# Side-chain swaps in an antibody Fv against an ABM domain-containing protein

The target was an ABM domain-containing protein from Burkholderiales.

Target sequence: MRVRSLLSLRVHPGQREAAAQAFARRRVLEECAEAIPGFLGGELMLSQDDPDLMYVSALWDGEASYRQWLASPVRAAQGPHLAIFLAQAPSSTLLEMAHSCNAPP

Starting Fv, numbered sequentially along each chain: VH: QVQLQQPGAELVKPGTSMKLSCKASGYTATIDFSHWVKQRPGQGLEWIGMINVDNGFVKYNENFKSKATLTVDKSSSTAYMQFSSLTSEDSAVYYCVRQVLDDDDDDPGNFYWGQGTTLTVSS VL: DIVLTQSPASLAVSLGQRATISCRASESLDTYWGTYLHWYQQKPGQPPKLLIFRVSKLESGIPVRFSGSGSRTDFTLTINPVEADDVATYYCHQSQTGPWTFGSGTKLEIK

In silico complex, binder last:
């Protein structure tokens, strides 16, 4: 059963662009894809309503793959590159896909 | 090798303004923050604030927001802390602490401390 | 602000014995991207010297007789065996949130 993780990241005022650049330069999502076979894809997203807030969304083939990522030393090594920008500890949640719909072409 | 240069000592009168410097060299980094820490004689360590050396944005400890102003000269990799209206309570050692990361660092935990500047505020 | 409570304030240990220093945080320091609790040694007239970062990782050039452990709110620095060069004050430090906060220090002496 596929699941989606959502990570909420509140950065220090004025640091969001730098944090997003650091995320991309560290290849956070790409390293996850290389390390965890059950990673299906993800995005870093910037809130349009709150200039200090961004999100990481990722799709997994199951909860077990997400738990494998949480235990991964690859994730642990990435931490300092992102945590330095945060105003508070990240908030995370794991979501079951209950319904989806794609827009018609 | 990371090298941090701070003046060793400064003697100033109460009510004056003073600017302390911290020049860093010997590294390349894509993430570079300069922190400032106060230590009064025989006492513990207090964080004053930090500045992102690349973009100049700052975060202050609320206790120091009216006392200190952090700035940076990116081209010389020099961070500055300017005091407003010094009192005897400002007499302390002031450390700069650089927190630096390169994009491929896998085990970054290093905090690089300067030797500290001993500030004495005395009439 | 996260308060770090160190104990004991001072500690006298015989050469060759084990010293244990405790640091307790007012809230959990465990985060999605790690636990940002660090240990420093400070000798008179010198800046703090990093010993252990992120709970248990040994800084380069630091002897293996220094070790760290803990999680959430309870953390420990262990020095085993204690040597004469270890006479200093030790501080814990959290860098999870601003403001950074430090423990009040533990003075280690040889008895």
């Amino acid at each position: 059963m596929r699941v989606r993780s959502l990570l909420s990241l509140r950065v220090h005022p004025g640091q969001r662009e730098a944090a997003a650049q650091a995320f991309a330069r560290r290849r956070v999502l790409e390293e996850c894809a290389e390390a965890i076979p059950g990673f299906l894809g993800g995005e870093l997203m910037l809130s349009q309503d709150d200039p200090d807030l961004m999100y990481v969304s990722a799709l997994w083939d199951g909860e077990a793959s997400y738990r494998q990522w949480l235990a991964s030393p690859v994730r642990a090594a990435q931490g300092p590159h992102l945590a330095i920008f945060l105003a508070q500890a990240p908030s995370s949640t794991l979501l079951e896909m209950a319904h989806s719909c794609n827009a018609p072409p | 090798q990371v090298q941090l240069q701070q003046p060793g000592a400064e003697l100033v009168k109460p009510g004056t303004s003073m600017k302390l410097s911290c020049k860093a060299s010997g590294y390349t980094a894509t993430i570079d923050f300069s922190h400032w820490v106060k230590q009064r004689p025989g006492q513990g360590l207090e964080w004053i604030g930090m500045i992102n050396v690349d973009n100049g944005f700052v975060k202050y400890n609320e206790n120091f927001k009216s006392k200190a102003t952090l700035t940076v000269d990116k081209s010389s990799s020099t961070a500055y802390m300017q005091f407003s209206s010094l009192t005897s309570e400002d007499s302390a050692v002031y450390y700069c602490v650089r927190q630096v990361l390169d994009d491929d660092d896998d085990d970054p935990g290093n905090f690089y401390w300067g030797q500290g500047t001993t500030l004495t505020v005395s009439s | 602000d996260i308060v770090l409570t160190q104990s004991p304030a001072s500690l006298a240990v015989s050469l060759g014995q084990r010293a244990t220093i405790s640091c307790r945080a007012s809230e959990s320091l465990d985060t999605y991207w790690g636990t940002y609790l660090h240990w420093y040694q400070q000798k008179p007239g010198q800046p703090p010297k990093l010993l252990i970062f992120r709970v248990s990782k040994l800084e380069s050039g630091i002897p293996v007789r220094f070790s760290g452990s803990g999680s959430r709110t309870d953390f420990t620095l262990t020095i085993n065996p204690v040597e004469a060069d270890d006479v200093a004050t030790y501080y814990c430090h959290q860098s999870q949130t601003g403001p950074w906060t430090f423990g009040s220090g533990t003075k280690l002496e040889i008895k």

All structures and binding effects described here were predicted by computation, and none was measured.

## Round 1: Heavy-chain Q99Y and N110Y

Following heavy-chain Q99Y and N110Y, the complex showed improved predicted binding. In CDR-H3, Q99 had rested against target I84. Y99 kept that contact, lay against target P80 and hydrogen-bonded to its backbone. Y110 also reached P80, whereas N110 had lacked a steady partner. Aromatic rings stack well on proline, which may explain the pair's benefit. Both swaps entered the parent sequence.

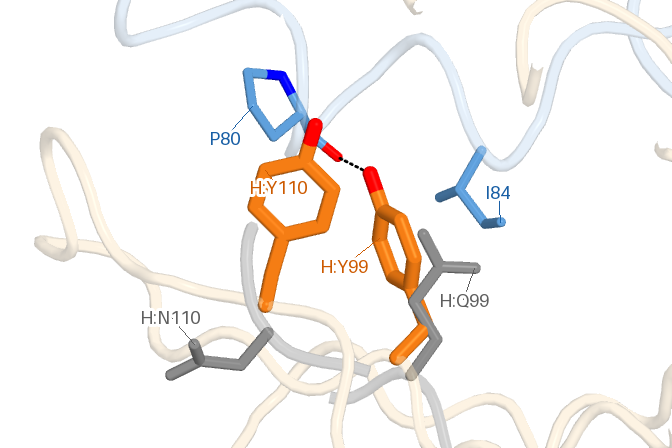
Heavy-chain Q99Y and N110Y beside target P80 and I84, with old side chains gray, new ones orange and target residues blue. Each close-up shows one of several predicted models, with close polar atoms joined by dashes; only those that persist from model to model count as bonds in the text.

## Round 2: Heavy-chain I31L and Y99K

In the model, heavy-chain I31L with Y99K rendered the binder far less sticky toward the target. I31, in CDR-H1, had touched target H81 and F85, while Y99 held target P80 and I84. The variant could not be placed reliably. Bringing a charge to this largely nonpolar surface was a plausible cause, though leucine's different branching could also have mattered. The parent sequence stood.

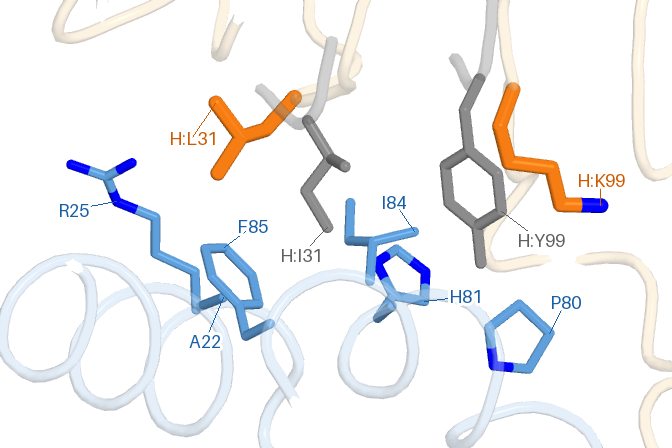
Heavy-chain I31L and Y99K with target A22, R25, P80, H81, I84 and F85.

## Round 3: Heavy-chain V58T and light-chain S95D

For the binder in complex with the target, heavy-chain V58T with light-chain S95D was predicted to be strongly affinity-reducing. Neither original residue, in CDR-H2 and CDR-L3 respectively, had consistently touched the target, so direct contacts did not explain why no dependable binding mode emerged. Both swaps were dropped.

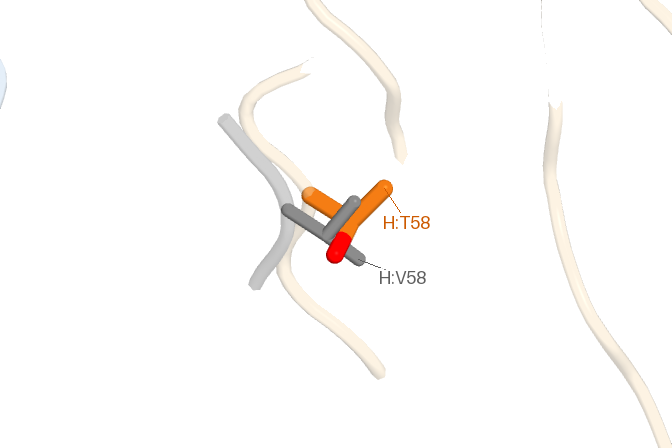
Heavy-chain V58T, with no target residue near enough to draw.

## Round 4: Heavy-chain D102R

Heavy-chain D102R was computed to disfavor complex formation greatly. This CDR-H3 aspartate had only grazed target H81, and arginine found no lasting partner. The binder shifted, gaining contacts with target H12, P13 and I84, while heavy-chain T30, I31 and F33 lost their packing against target R25, H81 and F85, respectively. The charge reversal may have unsettled an acidic loop facing target arginines, and it was discarded.

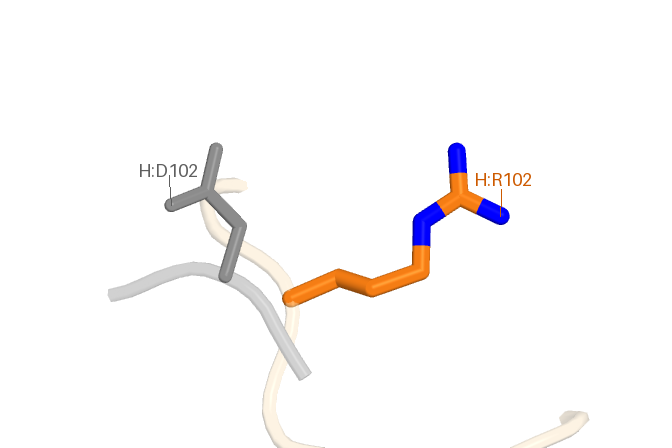
Heavy-chain D102R, with the old binder laid onto the new pose and no target residue close enough to draw.

## Round 5: Light-chain T97F

Following light-chain T97F, the complex showed severely impaired predicted binding. T97, in CDR-L3, had made no regular target contact, and the variant's placement was uncertain. The larger ring might have crowded its surroundings, but the contacts offered no explanation. Threonine stayed.

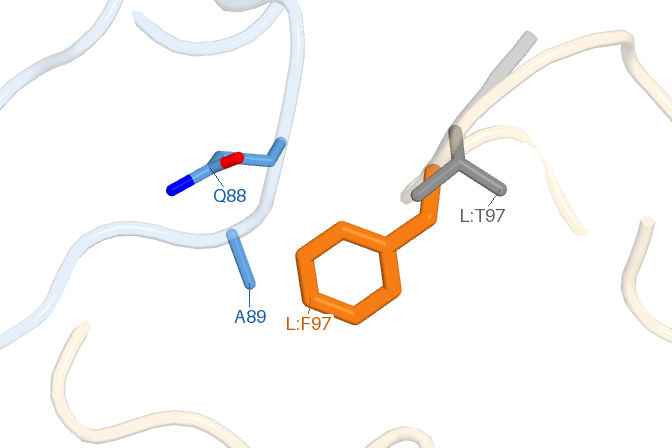
Light-chain T97F laid onto the earlier design's pose, near target Q88 and A89.

## Round 6: Heavy-chain N55D

Heavy-chain N55D rendered the modelled binder stickier toward the target. Asparagine and aspartate both hydrogen-bonded to target Q15 from CDR-H2, so the contacts alone did not account for the gain. A carboxylate of nearly the same size may have been a better acceptor for the glutamine amide. D55 joined the parent sequence.

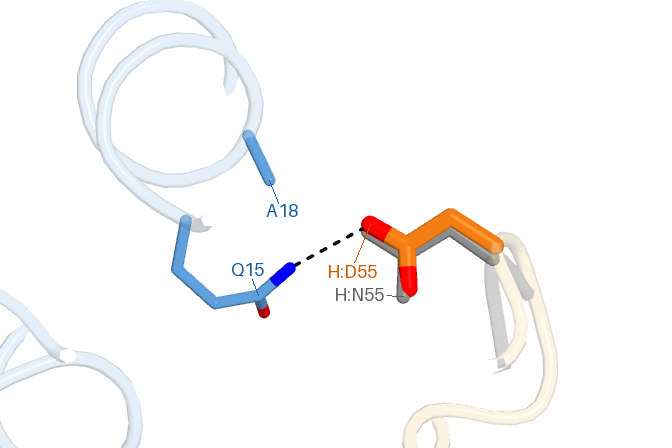
Heavy-chain N55D beside target Q15 and A18.

## Round 7: Light-chain Y36F

Within the complex, light-chain Y36F was predicted to be roughly affinity-neutral. The CDR-L1 tyrosine had leaned on target A83, and phenylalanine touched target G79 and P80 as well. The hydroxyl therefore seemed dispensable, but the wider packing brought no clear advantage, and Y36 remained.

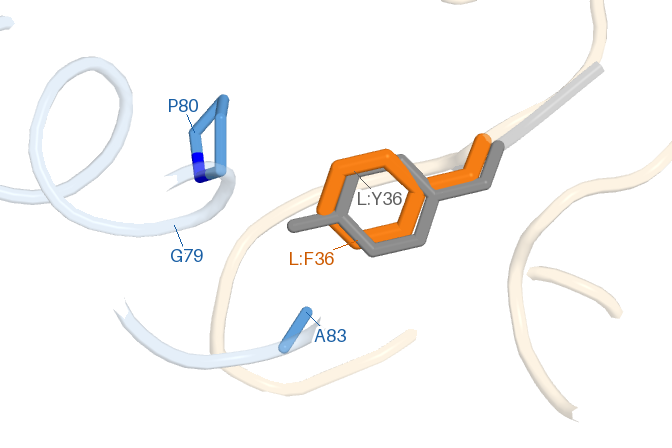
Light-chain Y36F against target G79, P80 and A83.

## Round 8: Heavy-chain M50W and D105Y

Heavy-chain M50W with D105Y was predicted to disfavor complex formation. In CDR-H2, W50 kept methionine's contact with target H12 and added Q15. In CDR-H3, Y105 retained a backbone hydrogen bond to target R26 but lost the one to H81. Heavy-chain D103 also lost its backbone bond to R26, and heavy-chain F57 and K59 left H12. New packing elsewhere apparently did not compensate, and neither swap was kept.

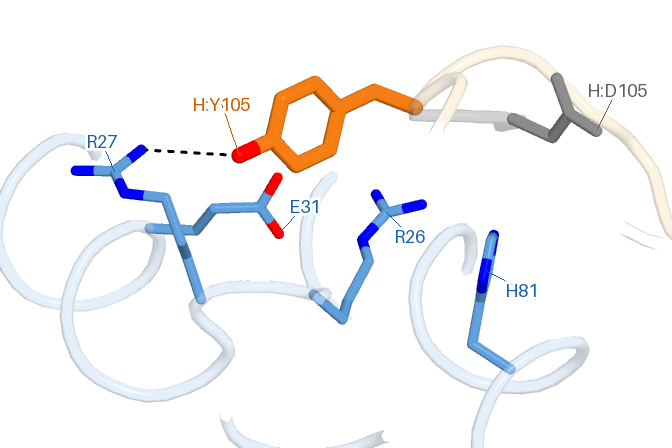
Heavy-chain D105Y among target R26, R27, E31 and H81.

## Round 9: Heavy-chain F57W and light-chain R54H

Following heavy-chain F57W and light-chain R54H, computed binding improved. W57 preserved phenylalanine's contacts with target H12 and Q15, added G14 and hydrogen-bonded to the P13 backbone. In CDR-L2, R54 had bonded to the backbone of target A76, whereas H54 merely brushed target P80. The indole's broader face and NH donor plausibly outweighed that loss, although the swaps were not separated. Both were carried forward.

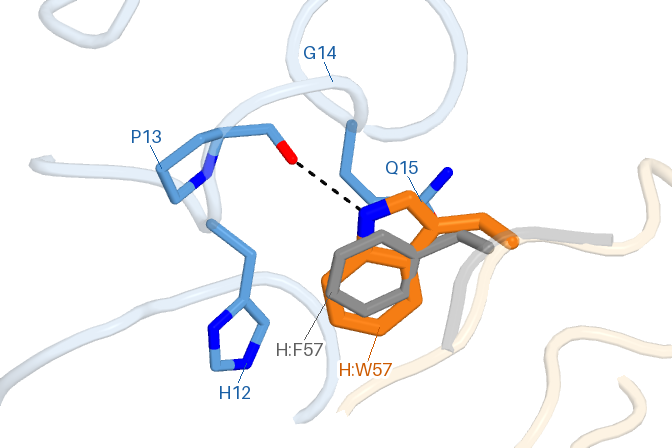
Heavy-chain F57W beside target H12, P13, G14 and Q15.

## Round 10: Heavy-chain H35I

Heavy-chain H35I left the binder about as sticky as before in the prediction. H35 had made only glancing contact with target I84. Isoleucine did not engage the target, while light-chain W100 gained contact with I84. The position appeared marginal to recognition, and the parent sequence was unchanged.

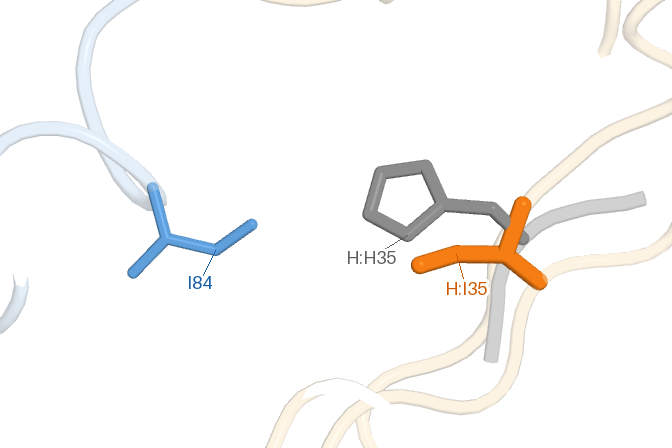
Heavy-chain H35I near target I84.

## Round 11: Light-chain W33K

For the bound Fv, light-chain W33K was a sharply affinity-reducing swap in the model. This CDR-L1 tryptophan had nestled among target L9, G79, L82, A83, L86 and P90. With lysine, no convincing arrangement was found. A slender, charged side chain presumably could not fill that hydrophobic site or tolerate burial there. W33 was retained.

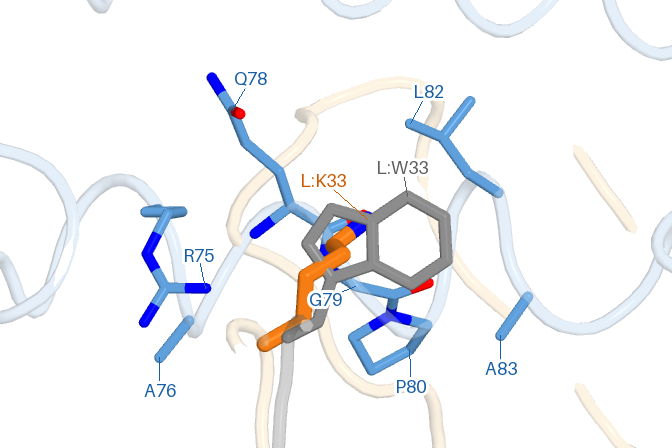
Light-chain W33K laid onto the earlier design's pose, near target residues including G79, P80, L82 and A83.

## Round 12: Heavy-chain N52R and D55E

Heavy-chain N52R with D55E was expected to disfavor complex formation strongly. Both original CDR-H2 residues had hydrogen-bonded to target Q15. E55 still did, but R52 instead touched target F85 and approached the like-charged R25. Heavy-chain T30 lost its hold on R25, and heavy-chain W57 slipped off target G14. Repulsion and added length may both have contributed, and the pair was rejected.

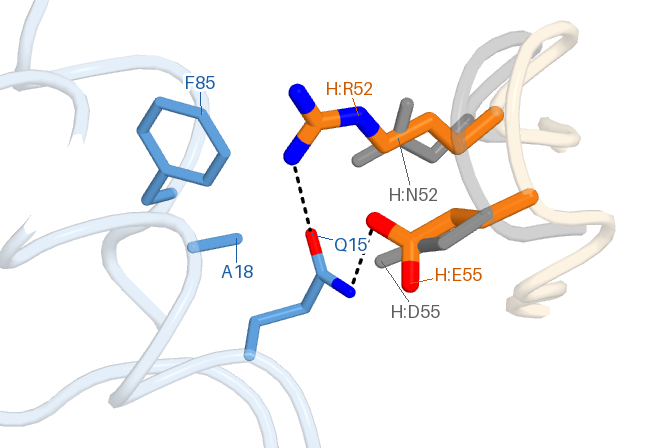
Heavy-chain N52R and D55E with target Q15, A18 and F85.

## Round 13: Heavy-chain W57L and D105S

Following heavy-chain W57L and D105S, the complex showed much weaker predicted binding. W57 had covered the target's H12–Q15 loop, and D105 had formed backbone hydrogen bonds with target R26 and H81. The variant had no well-defined bound position. Leucine lacks the indole's breadth and donor, a possible cause, though serine's share was unknown. Neither swap was adopted.

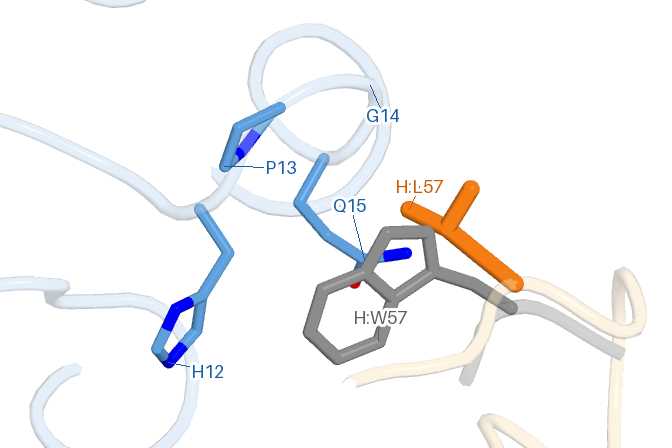
Heavy-chain W57L beside target H12, P13, G14 and Q15.

## Round 14: Heavy-chain D55E

Heavy-chain D55E alone rendered the modelled binder far less sticky. D55 had bonded to target Q15, whereas the glutamate variant could not be positioned with confidence. Since charge was conserved, the extra methylene was the probable liability, even though E55 had still reached Q15 in round 12. Aspartate stayed.

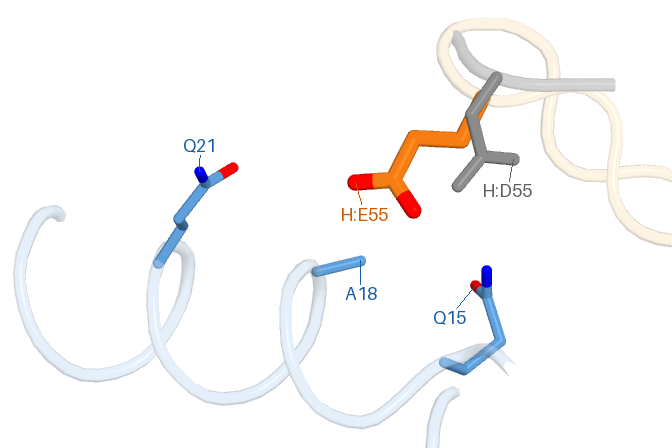
Heavy-chain D55E laid onto the earlier design's pose, near target Q15, A18 and Q21.

## Round 15: Heavy-chain I31Y and D105E

In the complex, heavy-chain I31Y with D105E was computed to be severely affinity-reducing. Y31 kept target F85 but traded H81 for A22 and I84. E105 packed against target R26 and kept that backbone bond, yet lost the bond to H81 and neared the target's acidic E31. Hydrogen bonds from heavy-chain T30 to target R25 and heavy-chain Y99 to target P80 also disappeared. Bulk and repulsion were both plausible causes, and the parent sequence stood.

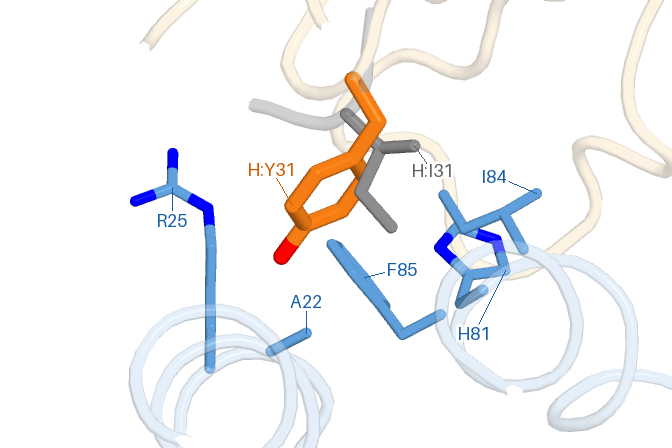
Heavy-chain I31Y among target A22, R25, H81, I84 and F85.

## Round 16: Heavy-chain Y99D

Heavy-chain Y99D was predicted to disfavor complex formation. Aspartate still touched target I84 but lost both tyrosine's packing against target P80 and its backbone hydrogen bond there. Heavy-chain Y110 also left P80, and heavy-chain D106 left target A77. This single swap suggested that tyrosine's ring and hydroxyl helped seat CDR-H3, and Y99 was kept.

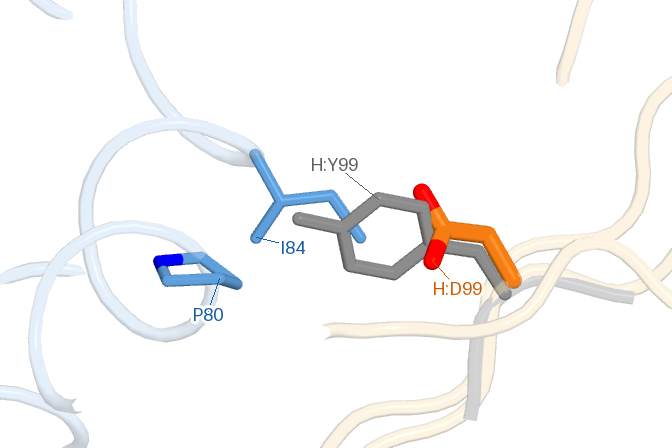
Heavy-chain Y99D beside target P80 and I84.

## The final design and what the target favored

The best design came from round 9 and was predicted to bind far better than the starting Fv. It carried heavy-chain N55D, F57W, Q99Y and N110Y, together with light-chain R54H.

Final sequence: VH: QVQLQQPGAELVKPGTSMKLSCKASGYTATIDFSHWVKQRPGQGLEWIGMINVDDGWVKYNENFKSKATLTVDKSSSTAYMQFSSLTSEDSAVYYCVRYVLDDDDDDPGYFYWGQGTTLTVSS VL: DIVLTQSPASLAVSLGQRATISCRASESLDTYWGTYLHWYQQKPGQPPKLLIFHVSKLESGIPVRFSGSGSRTDFTLTINPVEADDVATYYCHQSQTGPWTFGSGTKLEIK

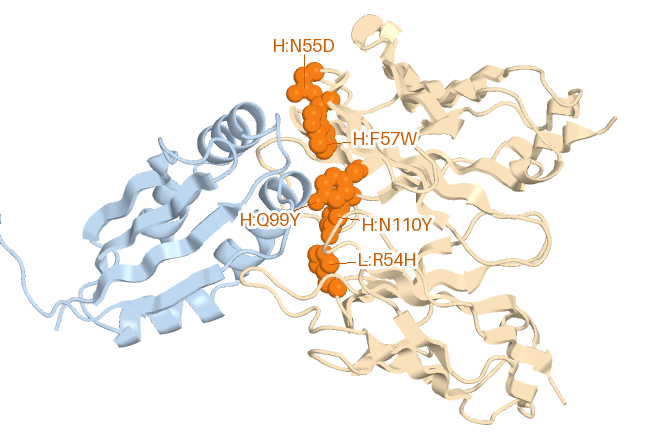
The whole final complex, with the target pale blue, the binder pale orange and side chains that differ from the start as orange spheres.

The predictions favored aromatic side chains at three sites: light-chain W33 in the hydrophobic patch around target L9, L82 and L86; heavy-chain Y99, accompanied by Y110, at target P80; and heavy-chain W57 along the target's H12–Q15 loop. Light-chain Y32 also made extensive contacts but was never varied.

Short polar side chains were favored around these anchors. Heavy-chain N52 and D55 hydrogen-bonded to target Q15, heavy-chain D103 and D106 formed salt bridges with target R25 and R26, and heavy-chain D105 supplied backbone hydrogen bonds.

The predictions argued against replacing an aromatic anchor with a charge, lengthening heavy-chain D55, or bringing like charges near target R25 or E31, although that last evidence came from paired swaps. Positions with little or no target contact, such as heavy-chain D102 and light-chain T97, could not be assumed free to change.